# Mutating a nanobody against a bacterial RNA methyltransferase

Target, a bacterial RNA methyltransferase (possibly one domain of it): MAYAENDGQRIRDALGDRDDVEEKGMFGGLCFMVRGHMAVGLTAAELMVRVGPDAWEAALAEPFARQMDFTGKSMKGFVYVDPAGWSAKKDLAKWVACGVAHAEKLADED

Starting nanobody, numbered sequentially along the chain rather than by an antibody scheme: QVQLVESGGGLVQPGRSLRLSCAASGYDIRGLFLAWYRQAPGKQRELVASITDEGTTNYADSVKGRFTISRDNGKNTVYLQMNSLKPEDTAVYYCNVIFFDYWGQGTQVTVSS

All structures and binding outcomes here are computational predictions, and none has been measured.

Trial 1. Phe99 in the binder's CDR3 lies against the target's Gly41, Leu42, Thr43, Met48, Met68 and Tyr80. What does Phe99Lys do to the starting design? Result: The variant is predicted to bind far more weakly, and it cannot be placed reliably on the target. This largely nonpolar site probably offers little to offset the cost of burying a charge.

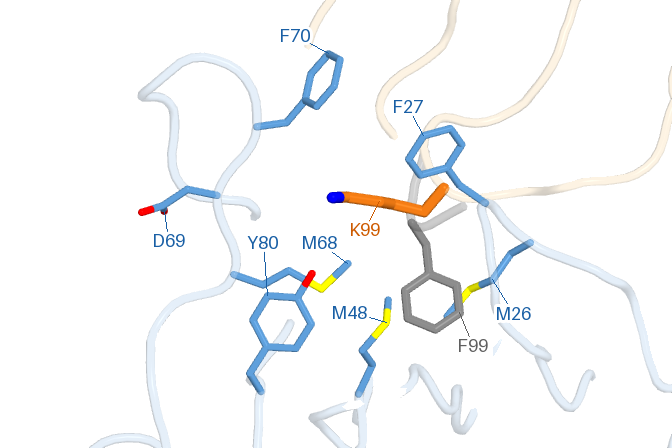
Phe99Lys near the target's Met48, Met68 and Tyr80, with the old side chain in gray, the new one in orange and target residues in blue. Here and below, any dashes link polar atoms that lie close in one sampled model; a bond that most other predictions lack is treated as absent in the text.

Trial 2. In the binder, Tyr27 of CDR1 touches the target's Lys24 and Met26 and hydrogen-bonds to the Gly25 backbone, while Asp53 of CDR2 forms a salt bridge with the target's Arg50. How do Tyr27Asp, Asp53Tyr and Phe99Leu fare together? Result: The calculation strongly disfavors them and yields no dependable binding arrangement. Aromatic packing and a charge pair are removed at once, so no single mutation can be blamed.

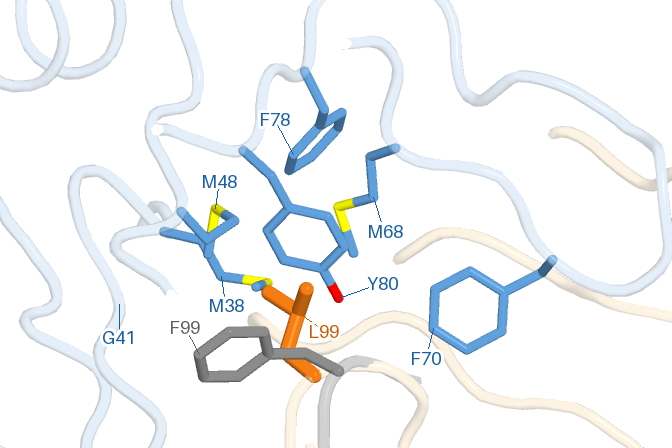
Phe99Leu near the target's Met48, Met68 and Tyr80, with the variant superimposed on the earlier design's pose.

Trial 3. Phe99Ser puts a small, neutral side chain where the binder's ring meets the target's Met48, Met68 and Tyr80. How does the interface respond? Result: The modelled interface deteriorates sharply, leaving the binder's position uncertain. Since serine has no charge, losing the ring's nonpolar bulk appears to be damaging in itself.

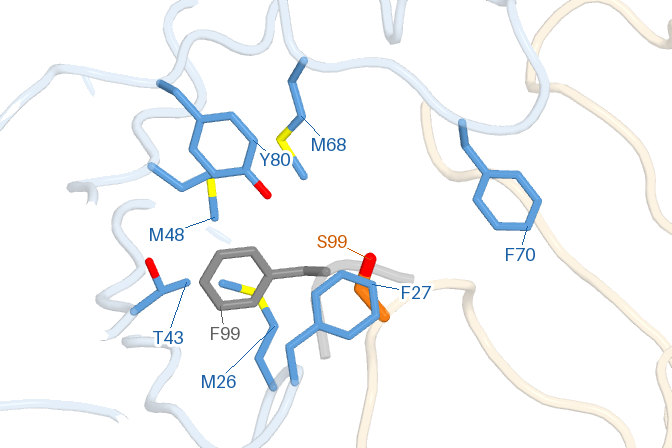
Phe99Ser beside the target's Thr43, Met48, Met68 and Tyr80.

Trial 4. The neighboring binder residue, Phe100, rests on the target's Met26, Gly29, Leu30 and Cys31. What follows from Phe100Leu? Result: This variant is predicted to bind more tightly and becomes the best design so far. The binder shifts, and Leu100 meets the target's Lys24 and Cys31. The binder's Tyr27 leaves Met26 for a hydrogen bond with the target's Glu22, and its Arg30 reaches the target's Asp110, though some other CDR1 contacts lapse. A smaller nonpolar side chain may let the loops settle more comfortably.

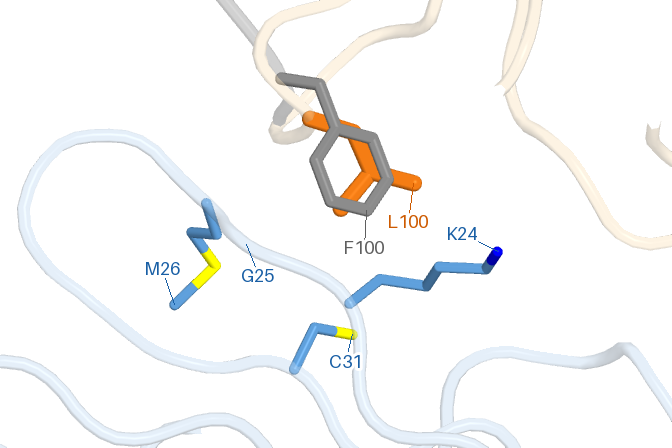
Phe100Leu near the target's Lys24, Met26 and Cys31, with the earlier binder superimposed on the variant's pose.

Trial 5. With Leu100 carried forward, the binder's Asn58 in CDR2 only grazes the target's Lys73. What is the effect of Asn58Ser? Result: Predicted binding is essentially unchanged, so Asn58 stays. Ser58 does hydrogen-bond to Lys73, but such a bond may gain little over the ones both groups could make with water.

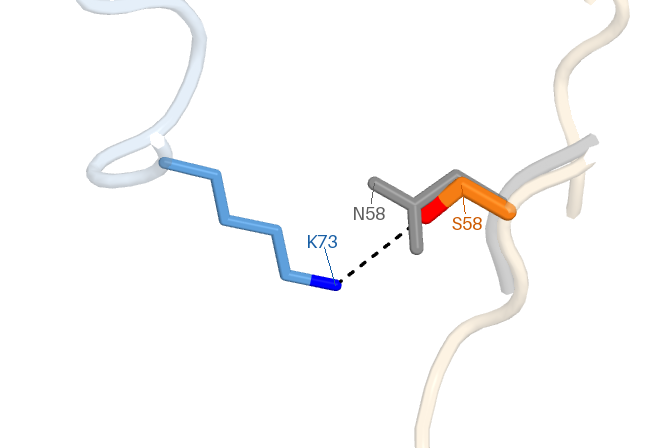
Asn58Ser next to the target's Lys73.

Trial 6. The binder's Asp53 now touches and hydrogen-bonds to the target's His37, besides pairing with Arg50. How does Asp53Ser compare? Result: It is computed to be highly unfavorable, and no trustworthy complex emerges. Serine is shorter and uncharged, which suggests that the carboxylate is needed to hold CDR2 against these two target residues.

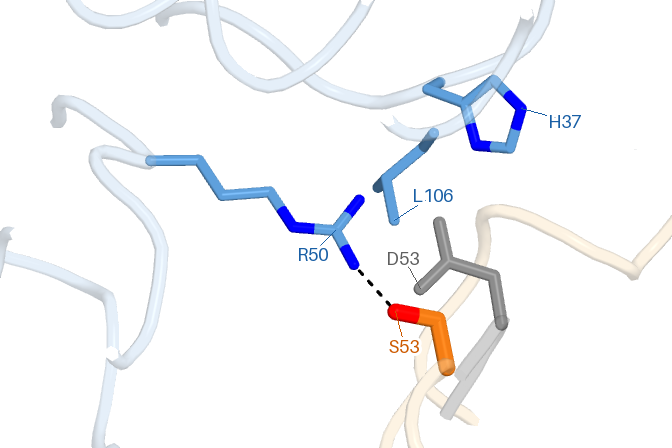
Asp53Ser with the target's His37, Arg50 and Leu106.

Trial 7. Next door, the binder's Glu54 also forms a salt bridge with the target's Arg50 and lies against Leu106. What happens with Glu54Thr? Result: The variant is inferior by the score. Thr54 loses the salt bridge and only brushes Leu106, and the binder's Asp53 no longer packs against His37. Threonine probably lacks both the reach and the charge that this position uses.

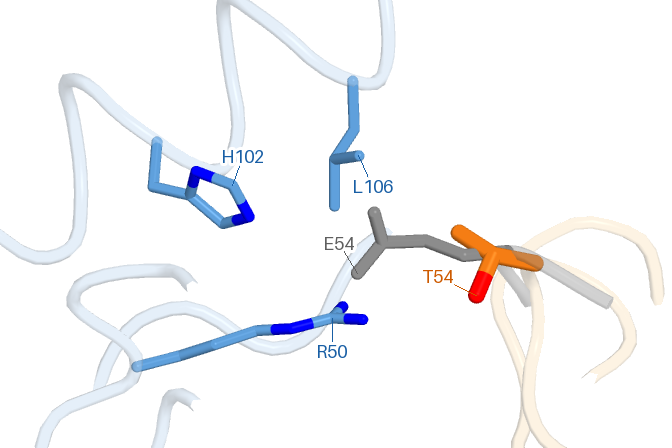
Glu54Thr near the target's Arg50, His102 and Leu106.

Trial 8. The binder's Tyr27 contacts the target's Glu22 and Lys24, and its Tyr102 skims Lys24. Its Phe33 sits against the target's Met38, Arg50, Met75 and Phe78. What do Tyr27Phe, Phe33Arg and Tyr102Val do as a set? Result: Binding is predicted to be much weaker, with no reliable placement of the binder. An arginine among nonpolar groups and beside the positive Arg50 is a plausible cause, but this trial does not isolate it.

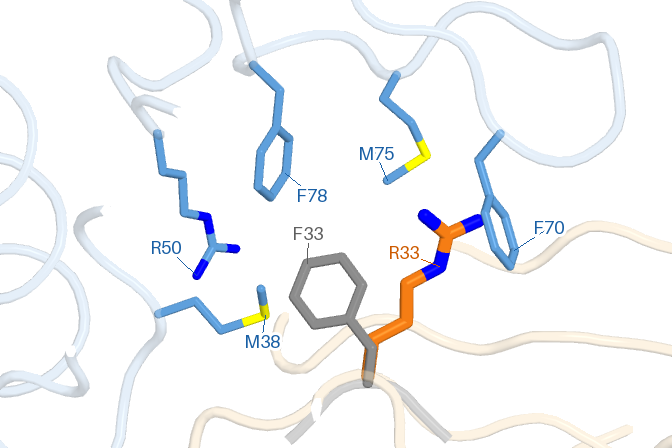
Phe33Arg near the target's Met38, Arg50, Met75 and Phe78, with the variant overlaid on the earlier design's pose.

Trial 9. In the binder's CDR3, Ile98 touches the target's Phe70 and Asp101 touches the target's Phe27, while Asp53 in CDR2 holds His37 and Arg50. How does the combination of Asp53Asn, Ile98Asp and Asp101Ser fare? Result: The modelled interface deteriorates greatly, and no credible docked structure is found. Neutralizing Asp53 and bringing a charge up to Phe70 could both be costly, though the shares of the mutations are unknown.

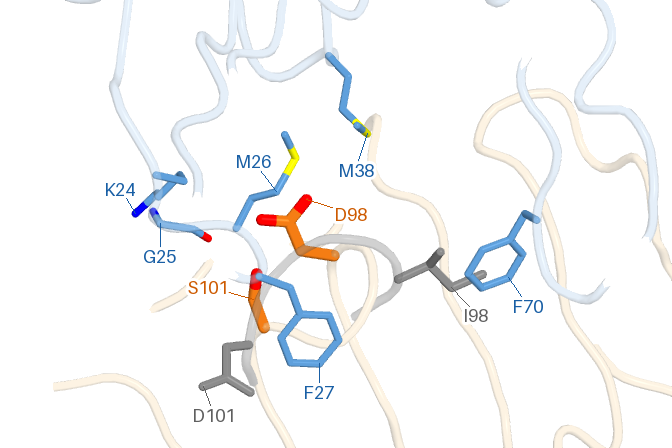
Asp101Ser and Ile98Asp with the target's Phe27, Met38 and Phe70, the variant overlaid on the earlier design's pose.

Trial 10. The binder's Tyr27 lies along the target's Glu22 and Lys24 and hydrogen-bonds to Glu22. What comes of Tyr27Val? Result: The calculation disfavors it. Val27 makes no lasting contact with the target, probably because it is too short to span the gap and has no hydroxyl to offer.

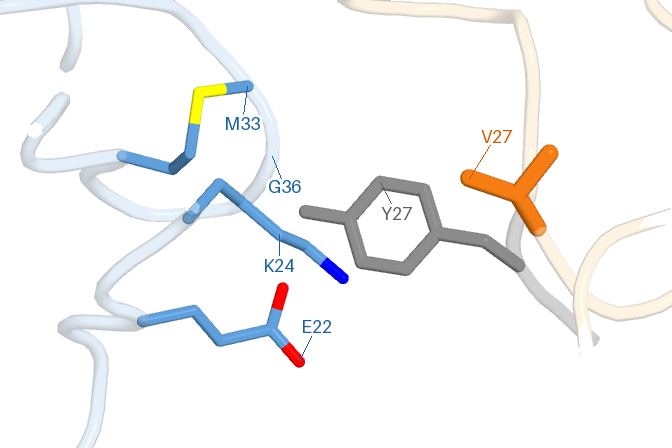
Tyr27Val near the target's Glu22 and Lys24.

Trial 11. The binder's Phe33 packs against the target's Met38, Arg50, Met75 and Phe78, its Thr52 has no consistent partner, and its Asn58 lightly touches Lys73. What is the joint effect of Phe33Leu, Thr52Asp and Asn58Asp? Result: The modelled interface improves, and all three join Leu100 in the best design so far. Leu33 keeps contact with Met38 and Phe78, Asp58 forms a salt bridge with Lys73, and Asp52 still has no regular partner. The binder shifts, so that its Tyr27 returns to the target's Met26 and its Asp28 regains a backbone hydrogen bond to Lys24. The new charge pair may help, but the credit belongs to the set.

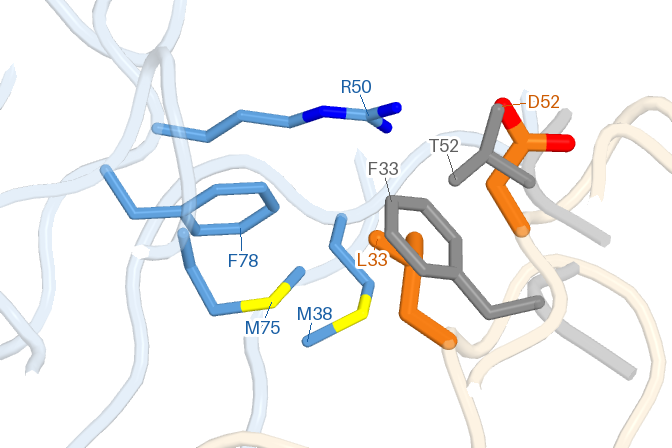
Phe33Leu and Thr52Asp with the target's Met38, Arg50, Met75 and Phe78.

Trial 12. In this updated design, the binder's Leu100 rests on the target's Met26. How does Leu100Arg change matters? Result: The variant is predicted to bind more weakly. Arg100 touches the target's Met26 and Gly28 and hydrogen-bonds to the backbone of its Phe27, but the binder's Tyr27, Leu32 and Phe99 all lose hold of Met26. The long, charged side chain seems to disturb more useful packing than it adds.

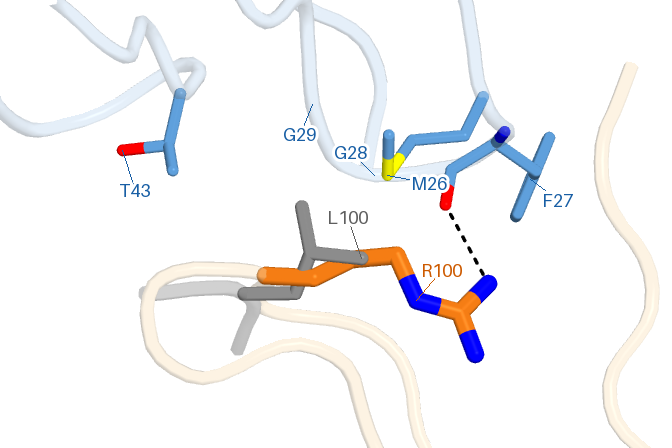
Leu100Arg beside the target's Met26, Phe27 and Gly28.

Trial 13. Leu32 in the binder's CDR1 nestles among the target's Lys24, Met26, Cys31, Met33 and Met38. What does Leu32Gln do there? Result: The mutation is computed to be unfavorable. Gln32 gives up that packing for a hydrogen bond to the backbone of the target's Gly36. The binder shifts, and its Tyr27 and Leu33 part from the target's Met26 and Met38, respectively. A polar amide is probably a poor match for this greasy, sulfur-rich patch.

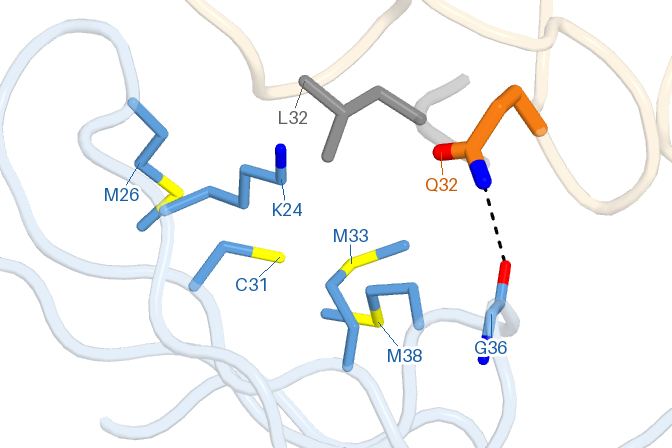
Leu32Gln among the target's Met26, Cys31, Met33, Gly36 and Met38.

Trial 14. The binder's Phe99 now contacts the target's Met26, Cys31, Met38, Gly41, Leu42, Thr43 and Met48, and its backbone hydrogen-bonds to Tyr80. How does Phe99Ile compare? Result: It is far inferior by the score. Ile99 still occupies the site, touching Cys31, Gly41, Met48, Met68 and Tyr80, but it loses Met26, Met38 and the hydrogen bond. The binder's Leu32 also leaves its methionine partners. Being nonpolar is apparently not enough here, and the ring's size and flat shape probably matter.

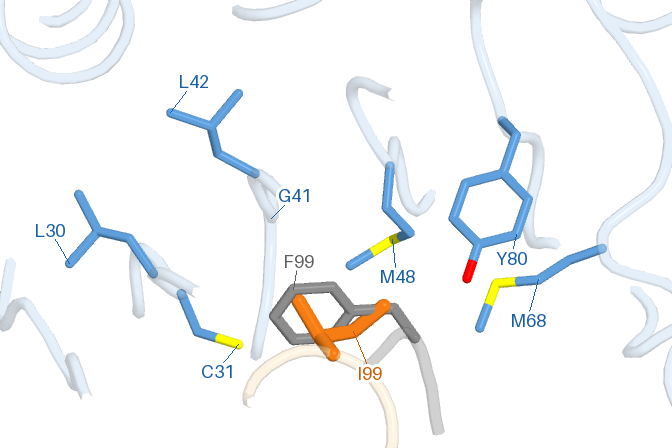
Phe99Ile with the target's Cys31, Gly41, Met48, Met68 and Tyr80.

Trial 15. Gly31 in the binder's CDR1 makes only glancing contact with the target's Met33, Gly36, His37 and Met38. What is predicted for Gly31Arg? Result: The calculation disfavors it heavily. Arg31 lies against Gly36 and His37 and forms a salt bridge with the target's Asp110, but the binder shifts and CDR1 loses several of its earlier contacts with Lys24 and Met26. Glycine's small size or backbone freedom may be what lets this loop sit close.

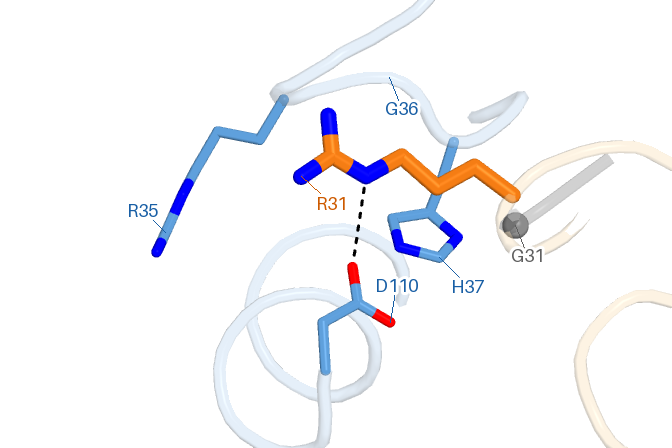
Gly31Arg near the target's Gly36, His37 and Asp110, with the earlier binder superimposed on the variant's pose.

Trial 16. The binder's Tyr27, Phe99 and Leu100 all touch the target's Met26, with Phe99 also reaching across to Met38 and Met48. What happens when Tyr27Phe, Phe99Ile and Leu100Tyr are combined? Result: Much weaker binding is predicted. The new rings at binder positions 27 and 100 both meet the target's Met26 and Phe27, but Ile99 and Leu32 lose Met26 and Met38. Phe99Ile alone was strongly disfavored, so it may account for much of the loss, and the other mutations do not rescue it.

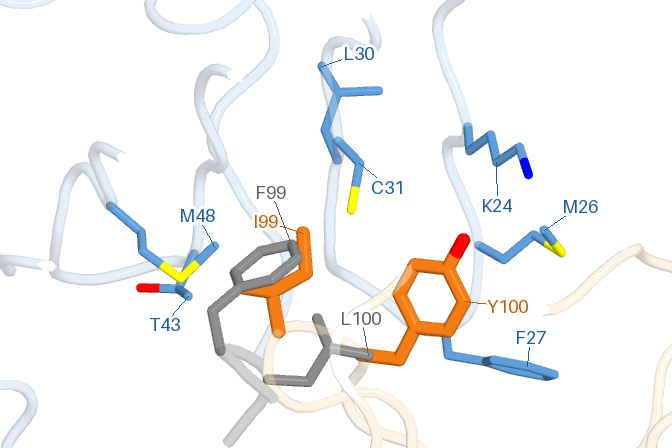
Phe99Ile and Leu100Tyr near the target's Met26, Phe27, Cys31 and Met48.

Trial 17. At the end of the binder's CDR3, Tyr102 leans on the target's Phe27. How does Tyr102Lys fare? Result: The calculation favors it, and Lys102 is carried into the best design so far. It keeps the contact with Phe27 and adds the target's Gly28. Lysine's flexible chain may follow this loop more closely while leaving its charge in water, though the small change in contacts explains the gain only in part.

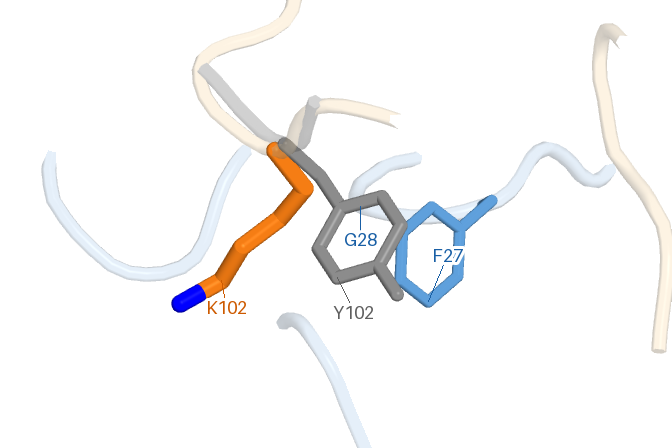
Tyr102Lys beside the target's Phe27 and Gly28.

Trial 18. The binder's Tyr27 rests on the target's Met26, and Tyr27Phe removes only its hydroxyl. What is the outcome? Result: The modelled interface deteriorates, so tyrosine stays. The ring still touches Met26 and CDR1 gains contacts nearby, but the binder's Phe99 loses Met26 and its Lys102 loses the target's Gly28. The hydroxyl had no evident target partner in this design, so the contacts do not clearly explain the result.

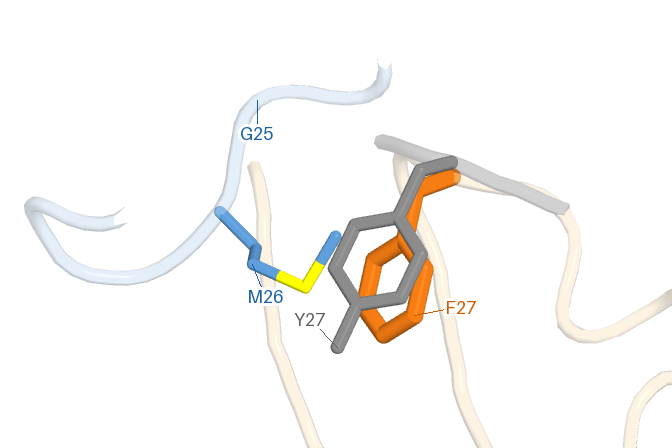
Tyr27Phe with the target's Gly25 and Met26.

The best design overall comes from trial 17 and carries Phe33Leu, Thr52Asp, Asn58Asp, Phe100Leu and Tyr102Lys. Its interface is modelled with confidence, and it is predicted to bind far more tightly than the starting nanobody.

Final sequence: QVQLVESGGGLVQPGRSLRLSCAASGYDIRGLLLAWYRQAPGKQRELVASIDDEGTTDYADSVKGRFTISRDNGKNTVYLQMNSLKPEDTAVYYCNVIFLDKWGQGTQVTVSS

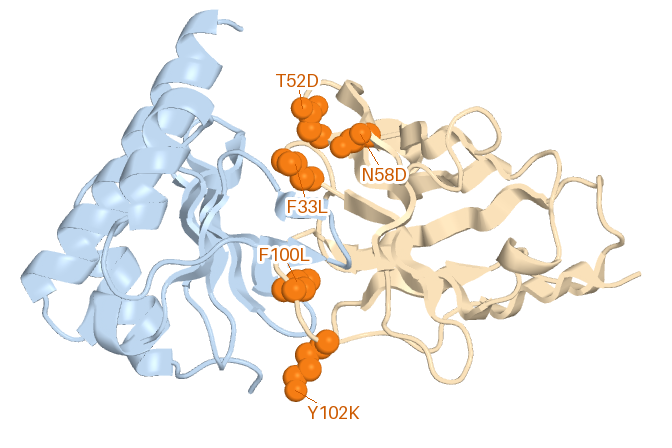
The whole final complex, with the target in pale blue, the binder in pale orange and the side chains that differ from the start as orange spheres.

For this target, the predictions favor a nonpolar core built around the binder's Phe99, whose ring lies among the target's Met26, Cys31, Met38 and Met48. Leucines at binder positions 32 and 100 suit the surface around Met26, and leucine at 33, adopted as part of a set, covers Met38 and Phe78. The binder does best with tyrosine at 27, glycine at 31, and lysine at 102 against the target's Phe27 and Gly28.

In CDR2 the predictions favor acidic side chains. Asp53 pairs with the target's His37 and Arg50, and Glu54 is preferred to threonine, although it ends up near the target's like-charged Glu109 and Asp110. Asp58 pairs with the target's Lys73, but neither it nor Asp52 was tested alone.

The calculations argue against smaller or charged replacements for Phe99, a polar residue at binder position 32, arginine at 31 or 100, and removing the charge at 53. They also caution against gaining a hydrogen bond or salt bridge at the expense of packing around the target's Met26.